Biochemist: The target is the Legionella macrophage killing protein with similarity to conjugation protein.

Target sequence: MNRRLTLSLSFILSLFISINTHAADDDNKVIQWTQNTLVTTLSVSYQENPDYYQFIQSCYTYNARTALHDFLGGKMDIIKSRQLTLHPQLKGPAKILESGVINNSNFFDGVQWWRITQVIWIPELNRTVEFAVTVLETTQKTYLIQALDMKLY

Starting minibinder: QFKNPLFDDNDEQDIYDYGKTQIQNIVESEKSVTPEDIEELKKIAEQLAKYIKNPEIKKLVKRFLRELLKEGVKNEEIRKILIEGLKKLSQ

The predicted pose of the binder on its target:
């Protein structure tokens, strides 16, 4: 309880500061979405989840799914053979490295984007990974990851 | 640090996935669809037809629109837009 109250106080204070500006409020929403999406993406189990591929298709474009497949490819064999269920954990805060509005594409012109990093620890694989993702906003204020880069520790 | 995202205007798979997500968002809120949502849907369908030229990606878009018409969309105004989008993609 005390740790949750401490984290909640820090989180609540950050929210109050962000609520006073629209840009900061949008930043917090995309950060939270990104963190939840990455944790769900990495919460893979040896037991089939029929909703997983629909989730991935709903959150990632083709370019990002290709990168995700490259990352998870060899790990899936280990997950299945060792009958693992992964419990990824956020390590440290997410950071927005850069954001803006796309102006170098005919189709994507005017689309809001963010470049976000997040470190995630995966204890079952004994791996710490830094993700850097490009997130696009749709006109309905939902999000898609368009690019995904990873560094292993 | 990282540069601005680099988009290839010819990466029609990403265009499809982005447009598909937008259409799904509007269709999933079918009961509360506003006139603004209807105009946005028309624009999305027009842009998919305009920017997707690869025949294989066109097939994916057409399949997606047909499945929406078969399985879930009951709002007639939405249905008309999806049918018109199919016609444009078939030209």
């Amino acid at each position: 309880m005390n740790r949750r109250l401490t984290l909640s106080l820090s989180f609540i204070l950050s929210l109050f500061i962000s609520i006073n500006t629209h840009a900061a409020d949008d930043d917090n929403k995309v950060i939270q979405w990104t963190q939840n999406t990455l944790v769900t993406t990495l919460s893979v189990s040896y037991q089939e989840n029929p909703d997983y591929y629909q989730f991935i298709q709903s959150c990632y474009t083709y370019n990002a799914r290709t990168a995700l497949h490259d990352f998870l490819g060899g790990k899936m064999d280990i997950i299945k053979s060792r009958q693992l269920t992964l419990h990824p954990q956020l390590k440290g805060p997410a950071k927005i490295l850069e954001s803006g509005v796309i102006n170098n594409s005919n189709f994507f012109d005017g689309v809001q984007w963010w470049r976000i990093t997040q470190v995630i620890w995966i204890p079952e694989l004994n791996r710490t990974v830094e993700f850097a993702v490009t997130v696009l906003e749709t006109t309905q204020k939902t999000y898609l990851i368009q690019a995904l880069d990873m560094k292993l520790y | 640090q990282f540069k601005n995202p680099l988009f290839d205007d010819n990466d029609e798979q990403d265009i499809y996935d982005y447009g598909k997500t937008q259409i799904q968002n509007i269709v999933e809120s079918e009961k509360s669809v506003t006139p603004e949502d209807i105009e946005e849907l028309k624009k999305i369908a027009e842009q998919l037809a305009k920017y997707i030229k690869n025949p294989e990606i066109k097939k994916l878009v057409k399949r997606f629109l047909r499945e929406l018409l078969k399985e879930g969309v009951k709002n007639e105004e939405i249905r008309k837009i999806l049918i018109e989008g199919l016609k444009k993609l078939s030209q």

Structural biologist: All structures and outcomes here are model predictions, untested by experiment.

Biochemist: Round one edits the binder with p.Lys3Leu + p.Tyr18Asp. What happens?

Structural biologist: Loop residue Lys3 has no stable contact, while Tyr18, in helix 1, nestles among target Phe107, Phe108, Val111, Leu136 and Leu144 and hydrogen-bonds to Glu137's backbone. The variant underperforms severely in silico, with no reliable binding pose. Putting a short, charged side chain in that hydrophobic pocket is the likely problem, though the edits aren't separated.

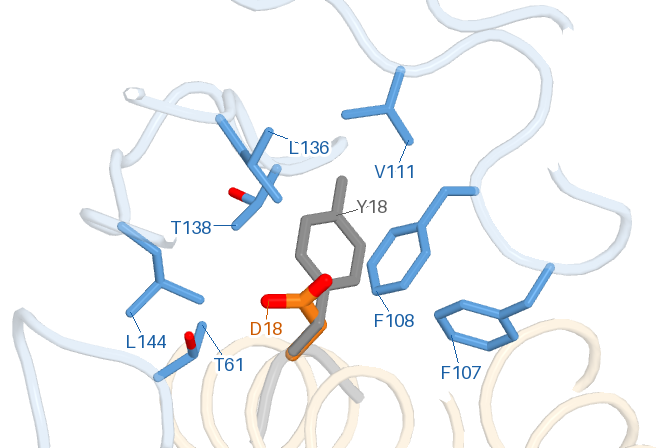
Edit p.Tyr18Asp overlaid on the earlier pose, with the old side chain gray, the new orange, and target residues including Phe107, Phe108 and Leu136 blue. The close-ups each come from a single predicted structure, whose polar contacts are dashed; the text goes by what most predictions agree on, which may be fewer bonds.

Biochemist: What about p.Gln22Glu?

Structural biologist: Gln22, in helix 1, rests against target Thr138 and Gln140. The modelled interface improves, making this the incumbent. Glu22 hydrogen-bonds to both the backbone and side chain of target Thr139, whose donors probably suit a carboxylate.

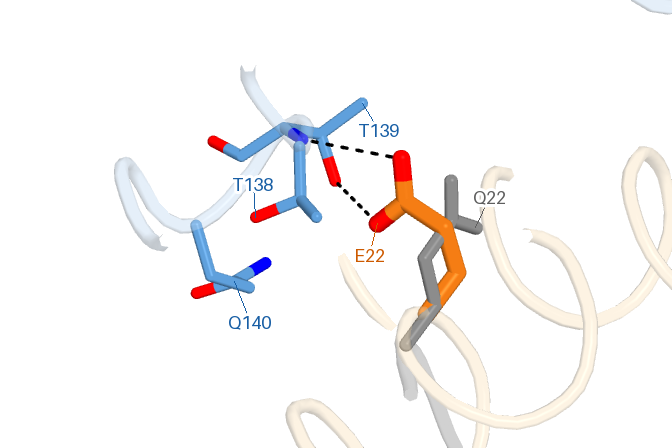
Edit p.Gln22Glu beside target Thr138, Thr139 and Gln140.

Biochemist: And p.Glu22Thr, replacing that partner of target Thr139?

Structural biologist: It is predicted to weaken binding. Threonine only grazes the target loop, apparently too short to make those hydrogen bonds.

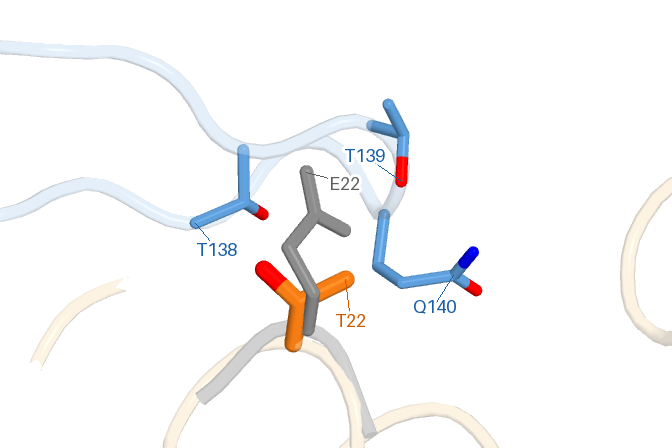
Edit p.Glu22Thr beside target Thr138, Thr139 and Gln140.

Biochemist: How does p.Phe2Leu + p.Asp9Tyr fare?

Structural biologist: In the binder's opening loop, Phe2 lies against target Thr117, Glu130, Ala132 and Asp149, while Asp9 hydrogen-bonds to target Asn106. The prediction is essentially unchanged, so the incumbent stays. Leu2 finds no lasting partner and Tyr9 only skims the surface, suggesting the old contacts are dispensable here.

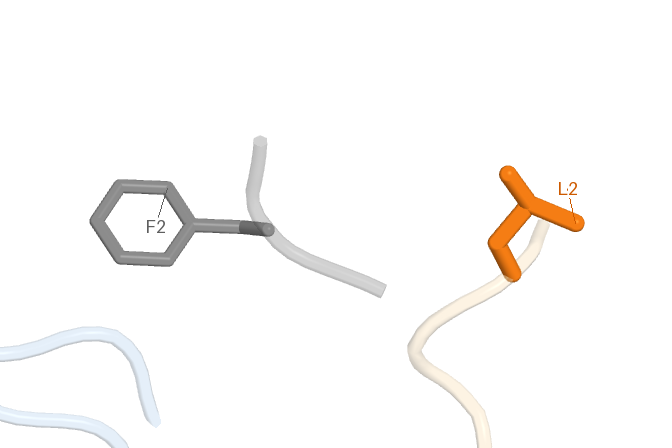
Edit p.Phe2Leu, with the old binder overlaid on the new pose and no target residue close enough to draw.

Biochemist: Round five is p.Glu40Arg, in helix 2.

Structural biologist: Glu40 leans on target Thr139. The modelled interface deteriorates, even though Arg40 adds a hydrogen bond to that threonine. Binder Asn4 loses touch with target Arg115, but the local contacts don't explain the result.

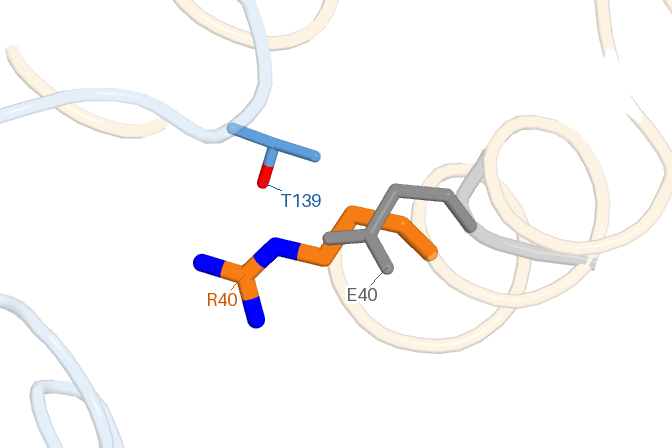
Edit p.Glu40Arg next to target Thr139.

Biochemist: What does p.Phe2His + p.Asp17Glu do?

Structural biologist: Phe2 covers the patch around target Ala132. Asp17, in helix 1, touches target Thr61, hydrogen-bonds to Tyr62's backbone and forms a salt bridge with Arg65. The pair underperforms in silico. His2 has no stable contact, and Glu17 keeps both polar links, but the pose shifts. Perhaps the longer acid displaces the binder, though either edit could be responsible.

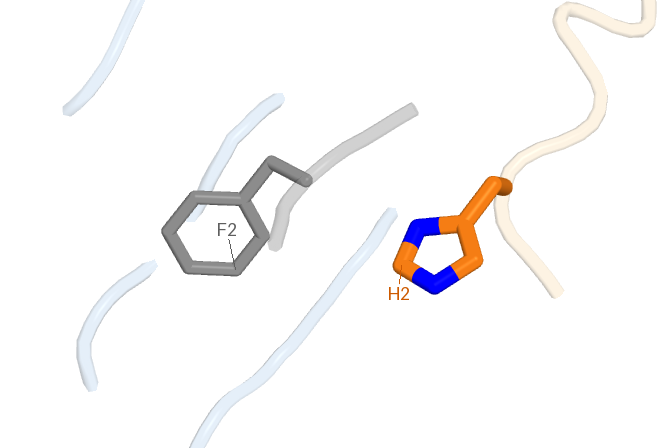
Edit p.Phe2His, with the old binder overlaid on the new pose and no target residue within drawing range.

Biochemist: And p.Phe7Pro + p.Ser29Lys?

Structural biologist: Loop residue Phe7 contacts target Phe108, Leu136 and Gln146; binder Ser29, in helix 1, has no regular partner. This combination is predicted to strengthen binding and becomes the incumbent. Pro7 keeps those contacts and adds target Ile102, while Lys29 reaches target Gln140 with a hydrogen bond. Proline may steady the loop, but the credit can't be divided.

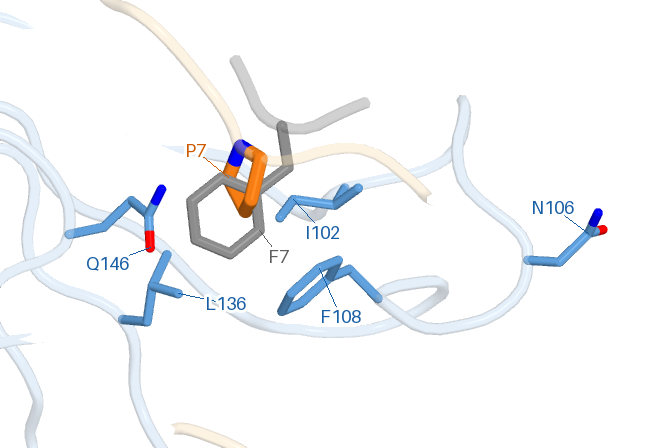
Edit p.Phe7Pro among target Ile102, Phe108, Leu136 and Gln146.

Biochemist: Round eight brings p.Glu22Val + p.Ile26Ser.

Structural biologist: Glu22 holds target Thr139, and Ile26, a helical turn along, touches target Gln140. The modelled interface deteriorates. Ser26 and the backbone of Val22 hydrogen-bond to Gln140, but the Thr139 bonds vanish, as do binder Asp14's bonds to target Thr61 and Tyr62. The new links seem a poor exchange.

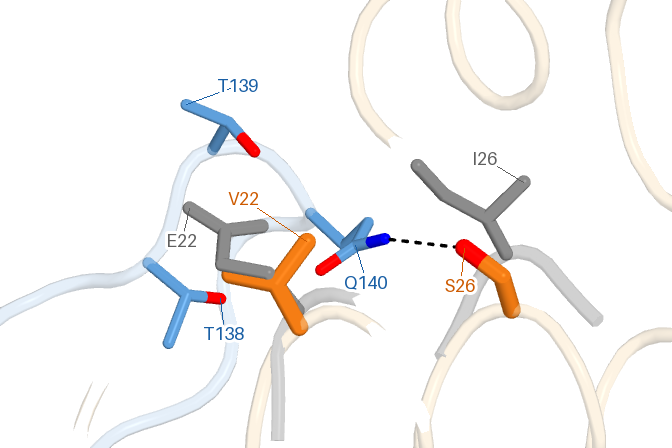
Edits p.Glu22Val + p.Ile26Ser beside target Thr138, Thr139 and Gln140.

Biochemist: What comes of p.Phe2His + p.Leu6Gln?

Structural biologist: Phe2 now only brushes target Arg115, and its loop neighbour Leu6 sits against target Trp113. The variant performs about equally in silico and isn't kept. His2 is unengaged, and Gln6 still meets Trp113, so that contact apparently doesn't require leucine.

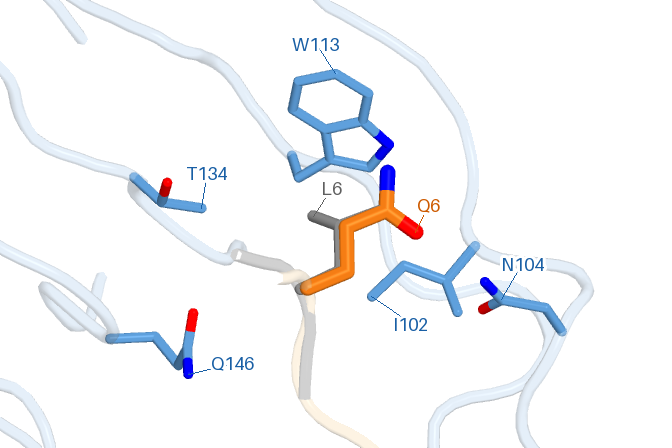
Edit p.Leu6Gln near target Ile102, Trp113 and Thr134.

Biochemist: How about p.Pro7Phe + p.Asn25Gln?

Structural biologist: Pro7 occupies the patch around target Phe108, and Asn25, in helix 1, hydrogen-bonds to target Thr138 and Thr142. Binding is predicted to weaken. Gln25 preserves both bonds, but Phe7 merely grazes target Asn104, and binder Asp9 loses bonds to target Ser105 and Asn106. That suggests a disturbed binder loop, without isolating the cause.

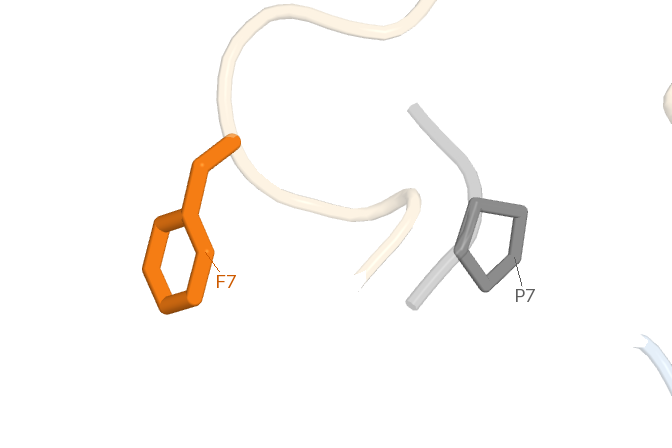
Edit p.Pro7Phe, with the old binder overlaid on the new pose and no target residue near enough to show.

Biochemist: Round eleven is p.Ile15Met + p.Gln47Lys.

Structural biologist: Ile15, in helix 1, touches target Phe107 and Phe108; binder Gln47 meets Phe107 from helix 2. The variant outperforms the incumbent in silico and replaces it. Met15 retains both aromatic contacts, Lys47 adds a hydrogen bond to Phe107's backbone, and binder Ile44 joins the packing. Together, the flexible side chains may enclose that ring more snugly.

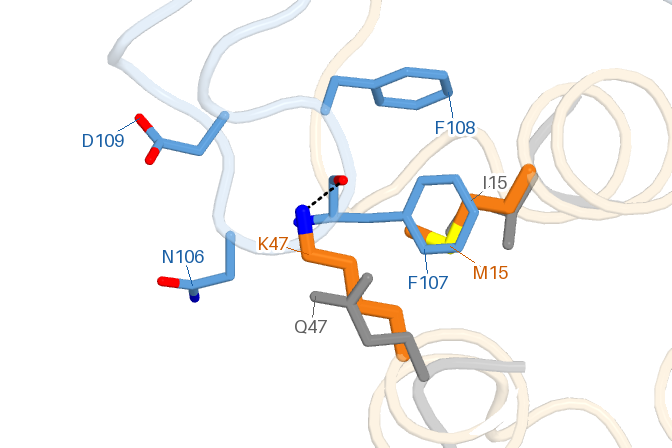
Edits p.Ile15Met + p.Gln47Lys around target Asn106, Phe107, Phe108 and Asp109.

Biochemist: And p.Pro7Phe + p.Glu22Ile?

Structural biologist: Pro7 contacts target Ile102, Phe108 and Gln146, while Glu22 bonds to target Thr139. The modelled interface deteriorates. Phe7 lies against target Ser105 instead, and Ile22 touches target Thr138 without hydrogen bonding. Both lost interactions plausibly contribute.

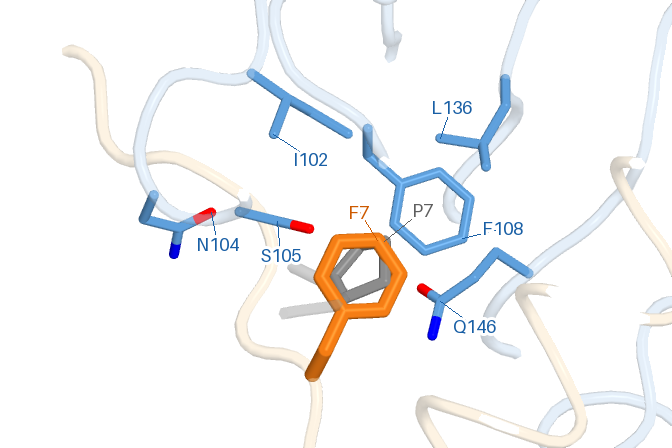
Edit p.Pro7Phe near target Ile102, Ser105 and Phe108.

Biochemist: What happens with p.Gln13Glu + p.Tyr18Arg?

Structural biologist: Gln13, in helix 1, hydrogen-bonds to target Tyr62, and binder Tyr18 fills the hydrophobic pocket. These edits are predicted to weaken binding. Glu13 keeps contact but loses its bond. Arg18 still bonds to target Glu137's backbone, yet gives up Leu136, Thr138 and Leu144, so it probably fills the pocket less well than a ring.

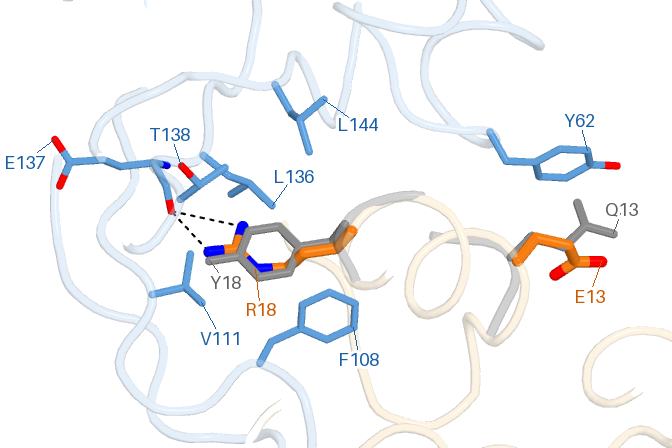
Edits p.Gln13Glu + p.Tyr18Arg with target Tyr62, Phe108, Leu136 and Glu137.

Biochemist: How does p.Lys47Trp + p.Tyr51Ile compare?

Structural biologist: Lys47 bonds to target Phe107's backbone, and Tyr51, also in helix 2, covers target Asn106 and Phe107. In silico, the pair underperforms. Both replacements touch Phe107, but the hydrogen bond and binder Ile44's contact disappear. Hydrophobicity alone seems insufficient here.

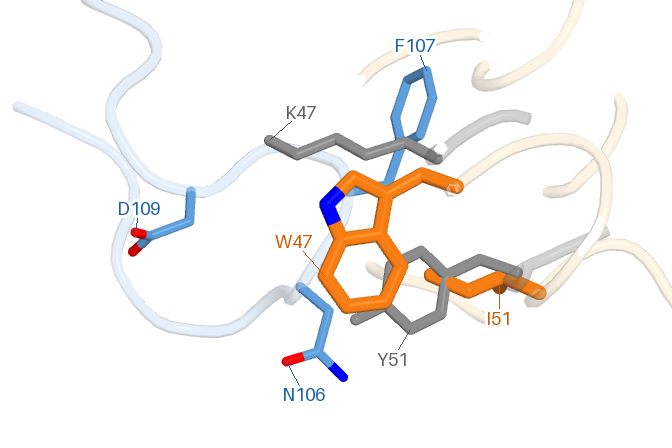
Edits p.Lys47Trp + p.Tyr51Ile beside target Asn106, Phe107 and Asp109.

Biochemist: What about p.Glu40Asp?

Structural biologist: Glu40 still rests on target Thr139. The modelled interface holds level, and the incumbent stays. Asp40 makes the same contact; given arginine's result, charge may matter more than the acid's length.

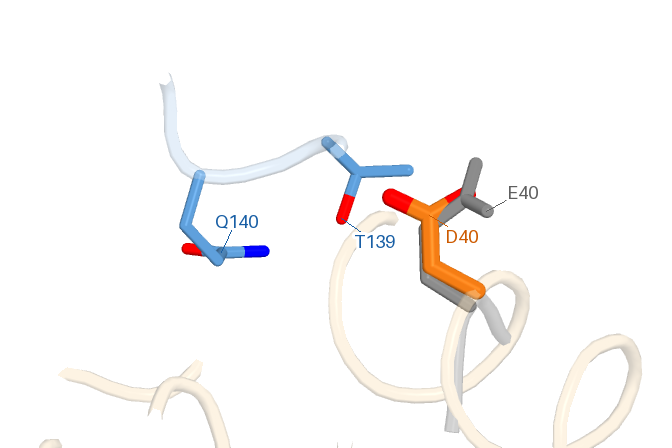
Edit p.Glu40Asp next to target Thr139 and Gln140.

Biochemist: And p.Leu6Phe + p.Tyr51Asp?

Structural biologist: Leu6 meets target Trp113, while Tyr51 lies over target Asn106 and Phe107. This variant underperforms in silico. Phe6 switches to target Ile102, and nearby binder loop contacts drop away. Asp51 hydrogen-bonds to Phe107's backbone but leaves Asn106. Loop rearrangement or lost aromatic packing could be responsible.

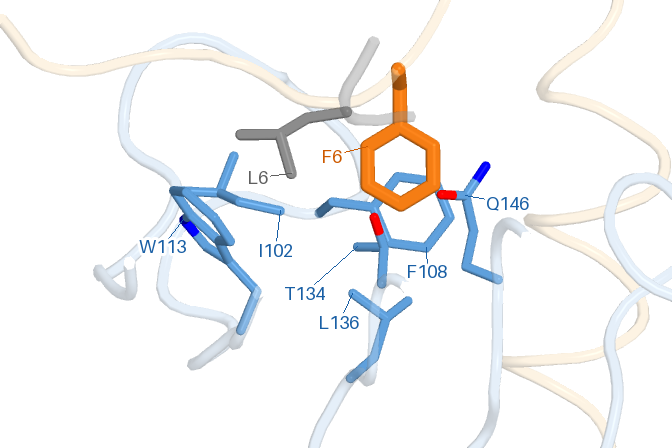
Edit p.Leu6Phe near target Ile102, Phe108 and Trp113.

Biochemist: Which design comes out best overall?

Structural biologist: The round eleven incumbent, carrying p.Phe7Pro + p.Ile15Met + p.Gln22Glu + p.Ser29Lys + p.Gln47Lys. It far outperforms the starting design in silico, with a confidently predicted interface.

Final sequence: QFKNPLPDDNDEQDMYDYGKTEIQNIVEKEKSVTPEDIEELKKIAEKLAKYIKNPEIKKLVKRFLRELLKEGVKNEEIRKILIEGLKKLSQ

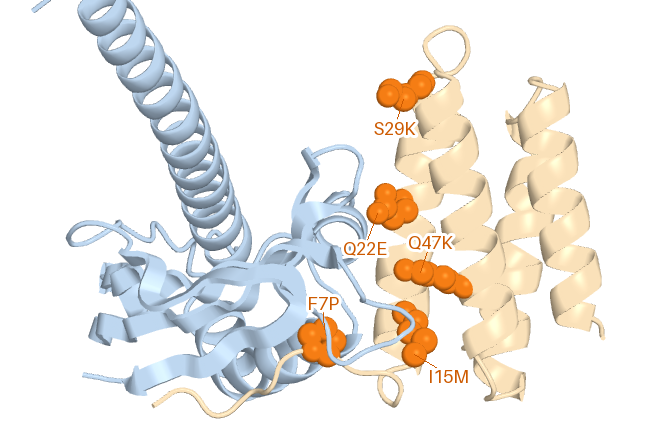
The final complex, with the target pale blue, the binder pale orange, and side chains that differ from the start as orange spheres.

Biochemist: So what does this target want from a binder?

Structural biologist: The predictions favor a hydrophobic centre with polar anchors around it. Binder Tyr18 fills the pocket beside target Phe107 and Phe108, while binder Met15, Lys47 and Tyr51 surround Phe107. Glutamate at binder position 22, reaching target Thr139, is the only gain shown by a single edit. Compact Pro7 and long, hydrogen-bonding Lys29 are favored as a pair, as are Met15 and Lys47. Binder Asp14 and Asp17 provide short acids against target Thr61 through Arg65, though Asp14 is never varied.

Binder positions 2 and 9 look more tolerant, and position 40 accepts either acid. The predictions disfavor threonine at 22 and arginine at 40. With the caution that paired edits require, they also argue against charged residues at 18, branched hydrophobics at 22, restoring phenylalanine at 7, and removing the ring at 51.